The surface covered by this nanobody combines helices and loops of the ascorbate-specific PTS system EIIA component from Oceanotoga. It presents exposed leucines and tyrosines, interspersed with histidines, serines and charged side chains.

Target sequence: MSGKHYLEAVFLNEIIPLQNIKTNINAENWEQAVRISGELLLKNKSIKENYILKMIENVKKYGPYIVISPGIALAHAESSDDVLKNDISMIILKNGVKFGNKANDPVKIIISFSAKESKSHLKILSKLSEIMDNKDFYKKITNINKSEEIYTFINK

Starting nanobody: EVQLQASGGGLVQAGGSLRLSCAASGSTFTIIESAWYRQSPGKERELVAKSHKGTTTYADSVKGRFTISNDAAKNTVDLQMNSLKPEDTAVYYCNAHIKLYLGRVSALLEVWGQGTQVTVSS

Backbone model:
Amino acid sequence: MSGKHYLEAVFLNEIIPLQNIKTNINAENWEQAVRISGELLLKNKSIKENYILKMIENVKKYGPYIVISPGIALAHAESSDDVLKNDISMIILKNGVKFGNKANDPVKIIISFSAKESKSHLKILSKLSEIMDNKDFYKKITNINKSEEIYTFINK
Amino acid sequence: EVQLQASGGGLVQAGGSLRLSCAASGSTFTIIESAWYRQSPGKERELVAKSHKGTTTYADSVKGRFTISNDAAKNTVDLQMNSLKPEDTAVYYCNAHIKLYLGRVSALLEVWGQGTQVTVSS
């Protein structure tokens, strides 16, 4: 599949854009991990910078509940003027970090998203739940070294 | 899907009381934090009362008059409003942070109810 044709076809049916998927990321702690994941949304012009600060504040306040399944954290904040469009990012850490969820830490997969309204939050969560409805999801994703392969695996 | 539905608003004379109720329905969830906000015309939405793991916080303007409570059995968040004043006239919104269960995962979600009008006449 040529790079141009592949990208066009997948963009029509995309859950997470290729540019929003990064692997082998070094992060010293959860805060750095959330910033890196949020920067992808910022770079894609989906959020204002203040949204990243709001996501960090949510993790500080609700820590254990941000880790949504073993090894996977979901960072997001409430809809506000800081959200310009719906978007999703995913980073895979080289070494896991702790978010404060005893059962599910350490985390290697950080997903961040922005949603313009509450209905969009549920829609994004439903999409993420579907792709993670494979018991081997974490193992498969963390064993893939190339973002392009993760992109193909996530986006049908 | 989770929905919050606020009820109990209406017209009441100054000095009167109202009880607002916020019922949560939909998918399986646990309420982690709940709150009531209000918004008067021309003003920003303001926090009235908040409850998080047994700790309650109130706006200074309502302390001693309003009480937030949770009923885990009914899955509601209530706001008892006593000694109402015309200044309490506003649209009242309930808000919750919930742990929502979706198949193999659970996620923290903020949910807002639709407003309920409270009007206090002098």

Residues are numbered sequentially along each chain, not by an antibody scheme. At the outset, the binder's CDR3 makes most of the contacts, reaching from the target's Tyr62 and Tyr65 to its helical Leu122, Leu125 and Ser129. In CDR1, Glu33 forms a salt bridge with target Lys61. All structures and binding changes described here are computed predictions rather than measurements.

## Trial 1: Positions 97, 99 and 109

When His97Lys, Lys99Ile and Leu109Met are introduced into the starting design, predicted binding improves. Lys97 trades histidine's hydrogen bond to target Tyr62 for a salt bridge with target Glu78, plausibly offsetting that residue's repulsion of binder Glu110. Ile99 still rests against target Tyr65, while Met109 exchanges target Leu125 for Ser118. Their separate contributions are unresolved, and all three swaps enter the running best.

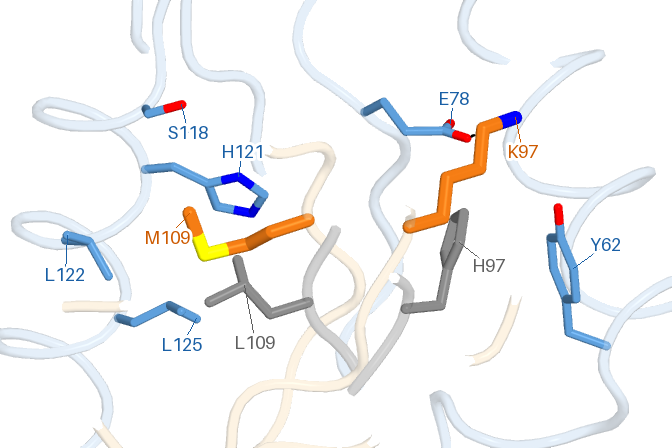
Leu109Met and His97Lys, with old side chains in gray, new ones in orange, and target residues including Tyr62, Glu78 and His121 in blue. Here and below, any dashes link polar atoms that lie close in one sampled model; only those that persist from model to model count as bonds in the text.

## Trial 2: Positions 102, 104 and 105

As far as predicted binding goes, combining Leu102Ile, Arg104Phe and Val105Thr is strongly detrimental. In the running best, Leu102 and Val105 cover the helical surface around target Leu125, which polar threonine may suit poorly, while Arg104 only grazes the target. The variant cannot be placed reliably, so this explanation is tentative.

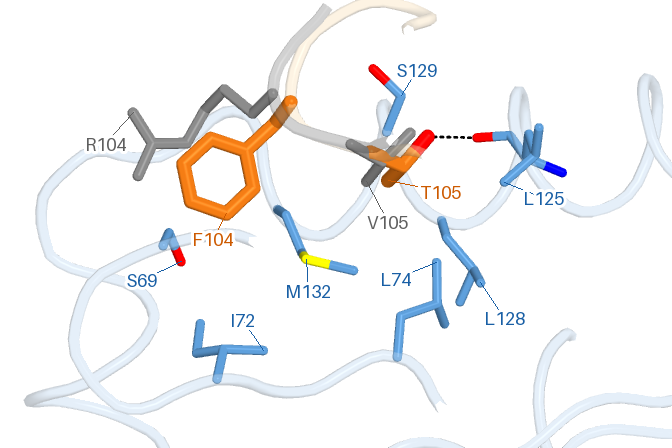
Val105Thr and Arg104Phe, shown with target Leu125, Leu128, Ser129 and Met132.

## Trial 3: Positions 103, 109 and 110

In the variant with Gly103Phe, Met109Leu and Glu110Asn, modelled binding is far weaker than in the running best. Beforehand, Met109 touches target Ser118, His121 and Leu122, and Glu110 lies against target Glu78. Gly103 makes little contact but may permit a turn that phenylalanine disfavors. No dependable binding geometry emerges to test this.

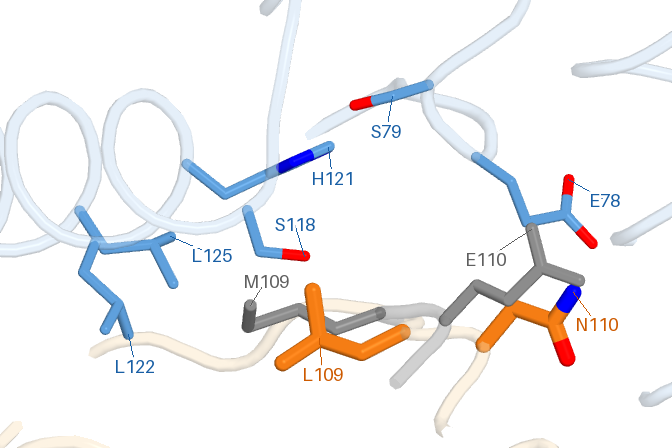
Met109Leu and Glu110Asn, shown with target Glu78, Ser118, His121 and Leu122.

## Trial 4: Positions 100, 108 and 110

When Leu100Gly, Leu108Val and Glu110Tyr are introduced, predicted binding is greatly weakened. Leu108 spans target Asn58, Tyr62, Tyr65 and Glu78, a reach that shorter valine probably lacks. Glycine could also loosen the loop, and tyrosine could crowd target Glu78, but the variant's placement is too uncertain to assign blame.

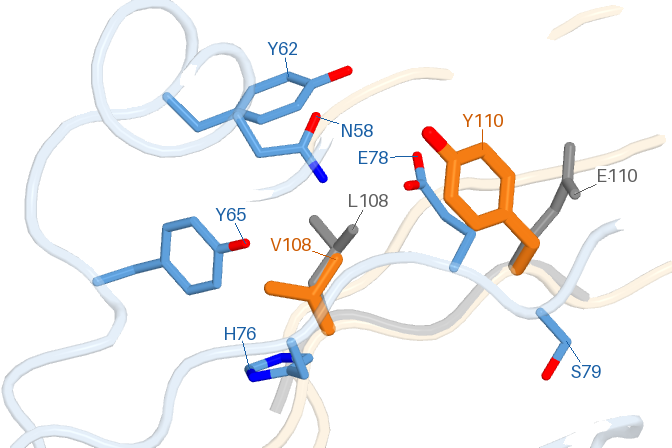
Leu108Val and Glu110Tyr laid onto the earlier design's pose, with target Tyr62, Tyr65, His76 and Glu78.

## Trial 5: Position 99

For predicted binding, Ile99Met is detrimental. Both side chains meet target Tyr65, although binder Leu108 loses contact with target Glu78. The stiffer, branched isoleucine may support the loop better than flexible methionine.

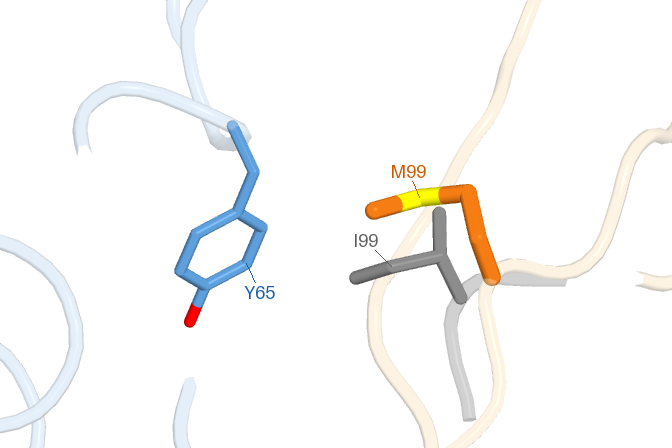
Ile99Met beside target Tyr65.

## Trial 6: Position 107

In the Ala107Leu variant, computed binding is weaker than in the running best. Leucine keeps alanine's contacts with target His76 and Leu125 and adds Phe113 and His121. However, binder Lys97, Leu102 and Val105 each lose some packing, suggesting that the extra bulk displaces the surrounding loop.

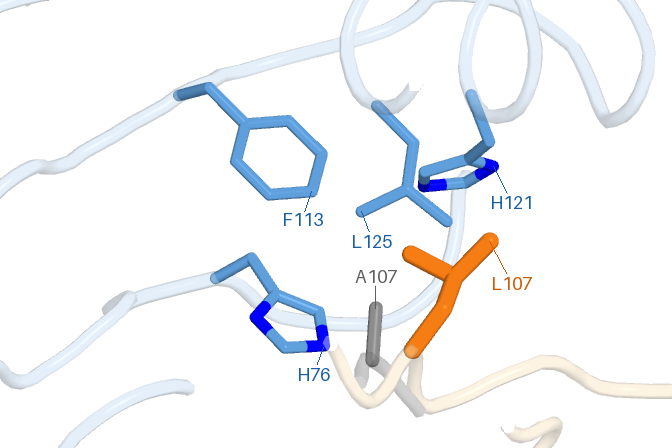
Ala107Leu among target His76, Phe113, His121 and Leu125.

## Trial 7: Position 52

When His52Phe is introduced into CDR2, predicted binding improves, and the swap is kept. Both rings lie against target Lys61 and Tyr62. With the partners unchanged, the likely advantage is a less polar ring against the tyrosine and the lysine's hydrocarbon stem.

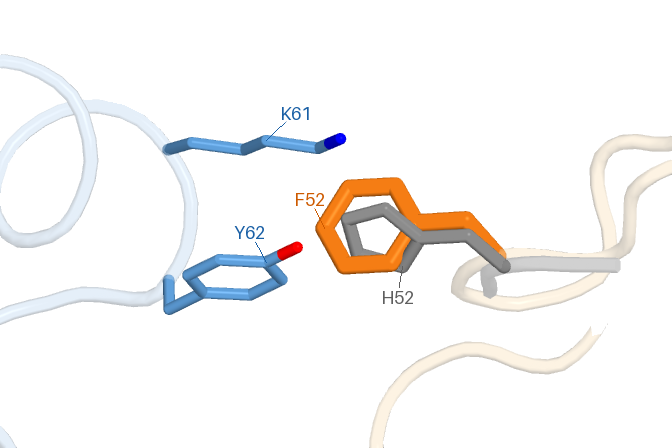
His52Phe beside target Lys61 and Tyr62.

## Trial 8: Positions 52, 97 and 109

As far as modelled binding goes, the reversions Phe52His, Lys97His and Met109Leu are together highly detrimental. His52 only brushes target Tyr62, and Leu109 lacks methionine's contact with target Ser118. His97 regains its hydrogen bond to Tyr62, but the salt bridge disappears and binder Glu110 again faces the like charge of target Glu78. This fits a role for charge compensation without isolating it.

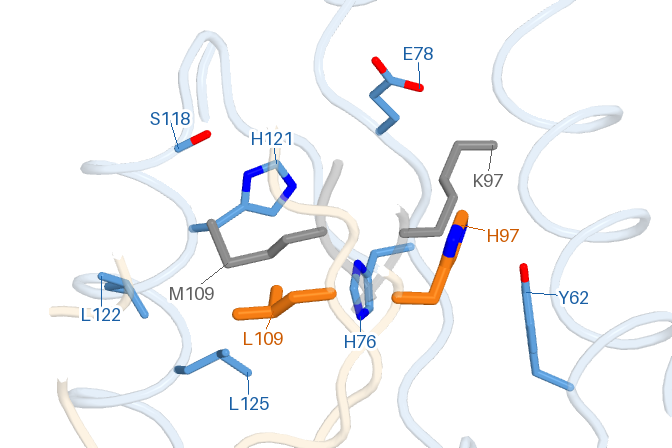
Met109Leu and Lys97His, shown with target Tyr62, Glu78, Ser118 and His121.

## Trial 9: Positions 32 and 106

In the variant with Ile32Val and Ser106Val, predicted binding is weaker than in the running best. Val32 preserves the CDR1 contact with target Tyr62, and Val106 settles against target Tyr65, which serine only skimmed. Binder Leu102 and Val105 meanwhile lose target Ser126 and Leu128, respectively, so the local gain may cost fit along the helix.

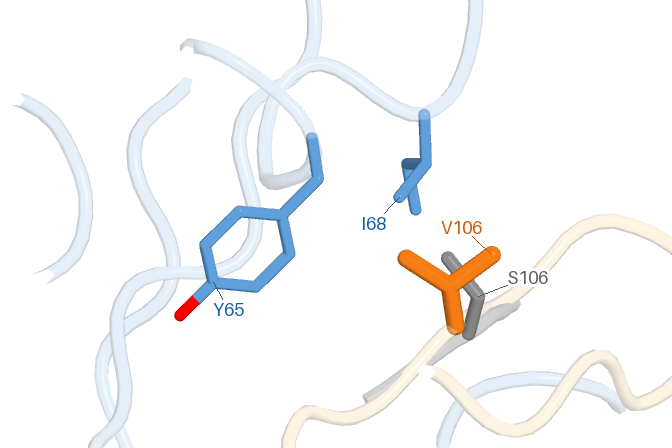
Ser106Val near target Tyr65 and Ile68.

## Trial 10: Positions 52, 100 and 102

When Phe52Asp, Leu100Phe and Leu102Val are introduced, computed binding falls sharply. Asp52 forms a salt bridge with target Lys61 but gives up the ring's packing there and on Tyr62. Phe100 reaches target Leu122, while Val102 trades target Ser126 for a backbone hydrogen bond to Ser129. The new charge pair may not repay the lost aromatic contact, though the other swaps could contribute.

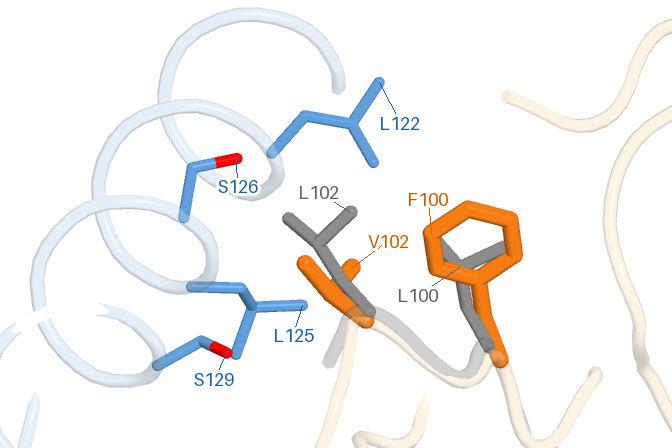
Leu102Val and Leu100Phe, shown with target Leu122, Leu125, Ser126 and Ser129.

## Trial 11: Positions 102 and 106

For predicted binding, pairing Leu102Val with Ser106Arg is beneficial, and both are carried forward. Val102 retains leucine's contacts with target Leu125 and Ser126. Where serine scarcely engaged, Arg106 hydrogen-bonds to the backbone of target Tyr65 and Val67 and lies along Ile68. Its length and hydrogen-bond donors appear suited to this loop. Binder Arg104 also gains a backbone hydrogen bond to target Ser129.

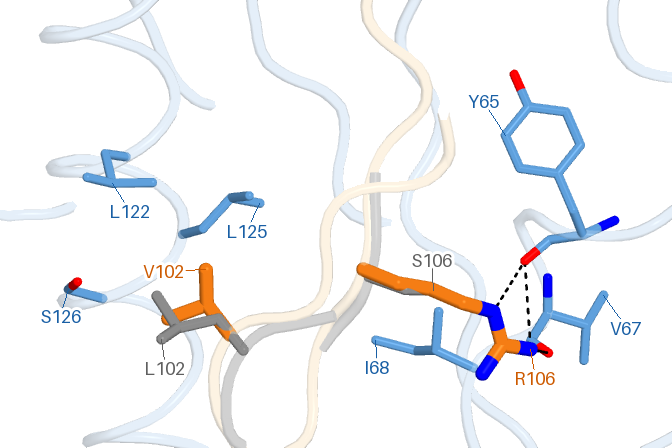
Ser106Arg and Leu102Val, shown with target Tyr65, Val67, Ile68, Leu125 and Ser126.

## Trial 12: Positions 52, 105 and 108

In the variant with Phe52Tyr, Val105Pro and Leu108Met, modelled binding is weaker than in the running best. Tyr52 gains a hydrogen bond to the backbone of target Lys61, but Pro105 loses target Ile68 and Met108 loses target Asn58. Hydrogen bonds from binder Arg104 and Arg106 to target Ser129 and Tyr65 also disappear, perhaps because the intervening proline reshapes the loop.

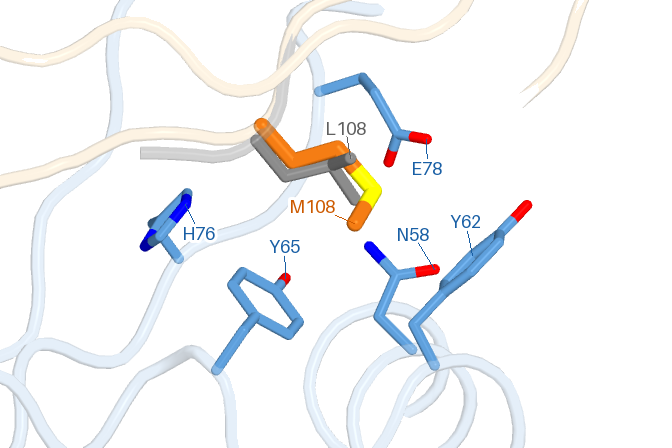
Leu108Met among target Asn58, Tyr62, Tyr65, His76 and Glu78.

## Trial 13: Positions 28, 100 and 101

When Thr28Asn, Leu100Arg and Tyr101Arg are introduced, predicted binding improves, and all three join the running best. Leu100 touched only target Leu122, whereas Arg100 extends along His121, Leu122 and Leu125 and hydrogen-bonds to Ser118 and His121. Some contacts of binder Arg104 and Arg106 are lost. Positions 28 and 101 have no lasting target contact before or after, making Arg100 the likeliest contributor, although it is not tested alone.

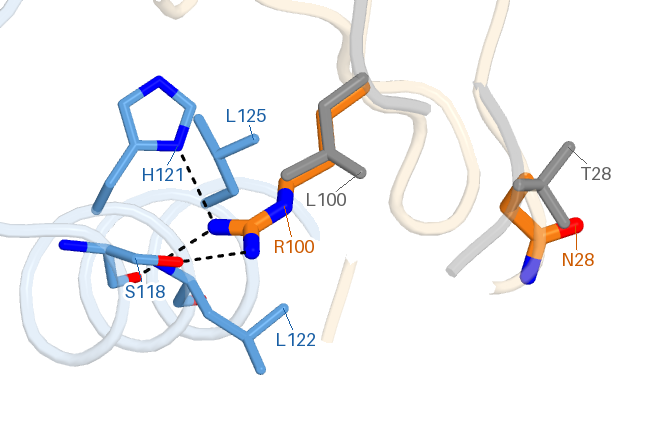
Leu100Arg and Thr28Asn, shown with target Ser118, His121, Leu122 and Leu125.

## Trial 14: Position 102

As far as computed binding goes, Val102Leu is strongly detrimental. Both residues contact target Leu125, Ser126 and Ser129, but with leucine, binder Arg100 loses its hydrogen bonds to target Ser118 and His121. Leucine was accommodated in earlier designs, so its penalty here may arise from disturbing the nearby arginine.

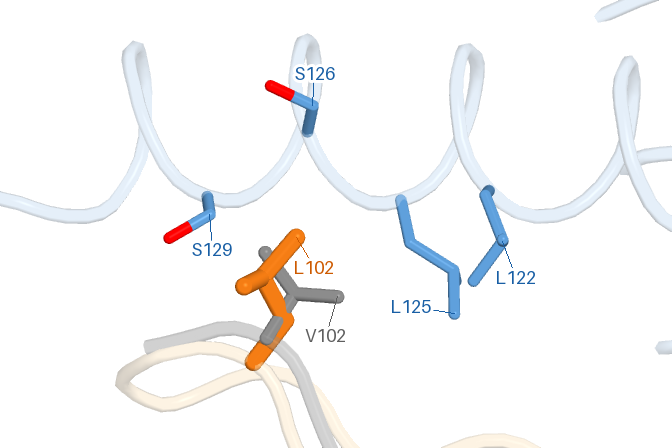
Val102Leu beside target Leu122, Leu125, Ser126 and Ser129.

## Trial 15: Positions 33 and 106

In the variant with Glu33Tyr and Arg106Tyr, predicted binding is far weaker than in the running best. Glu33's bonds to target Lys61 and Tyr62 vanish, as does Arg106's bond to target Val67. The nanobody sits differently, with Tyr33 grazing target Asp133 and Tyr106 against target His121, Leu122 and Leu125. One or both original residues probably help set its orientation.

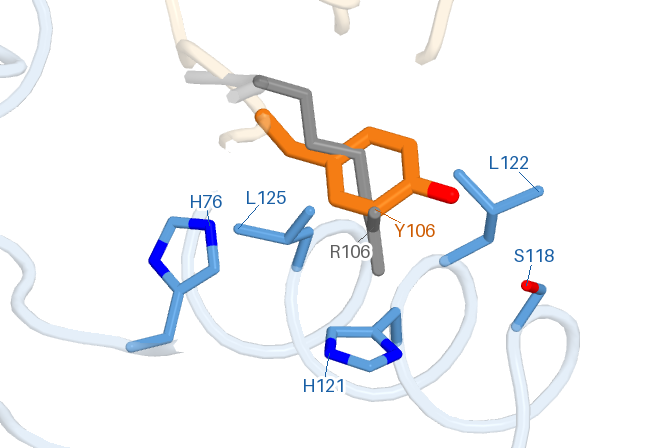
Arg106Tyr, with the old binder laid onto the new pose, beside target His76, His121, Leu122 and Leu125.

## The resulting design and the target's preferences

The best design overall comes from trial 13 and is predicted to bind far better than the start. It carries Thr28Asn, His52Phe, His97Lys, Lys99Ile, Leu100Arg, Tyr101Arg, Leu102Val, Ser106Arg and Leu109Met.

Final nanobody: EVQLQASGGGLVQAGGSLRLSCAASGSNFTIIESAWYRQSPGKERELVAKSFKGTTTYADSVKGRFTISNDAAKNTVDLQMNSLKPEDTAVYYCNAKIIRRVGRVRALMEVWGQGTQVTVSS

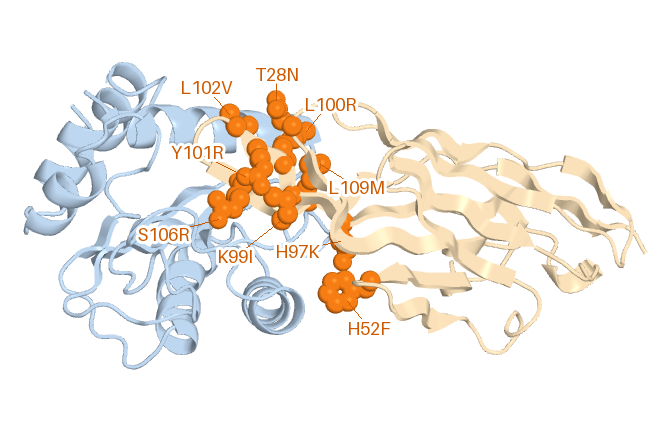
The final complex, with the target in pale blue, the binder in pale orange and side chains that differ from the start as orange spheres.

The predictions favor a CDR3 with compact nonpolar residues, Val102, Val105 and Ala107, around target Leu125. Binder Ile99 and Leu108 cover target Tyr65, and Met109 meets target His121. Long basic side chains appear to suit the adjoining polar groups: Lys97 for target Glu78, Arg100 for target Ser118 and His121, and Arg106 for the backbone of target Val67. Outside CDR3, the favored partners for target Lys61 and Tyr62 are acidic Glu33 and nonpolar, aromatic Phe52.

Single swaps argue against histidine at binder position 52, methionine at 99, leucine at 107 and, alongside Arg100, leucine at 102. Combined swaps caution less directly against an acid at 52, threonine or proline at 105, and replacing Leu108 or Glu33. Added bulk is generally favored only where the rest of the loop can keep its fit along the target's helix.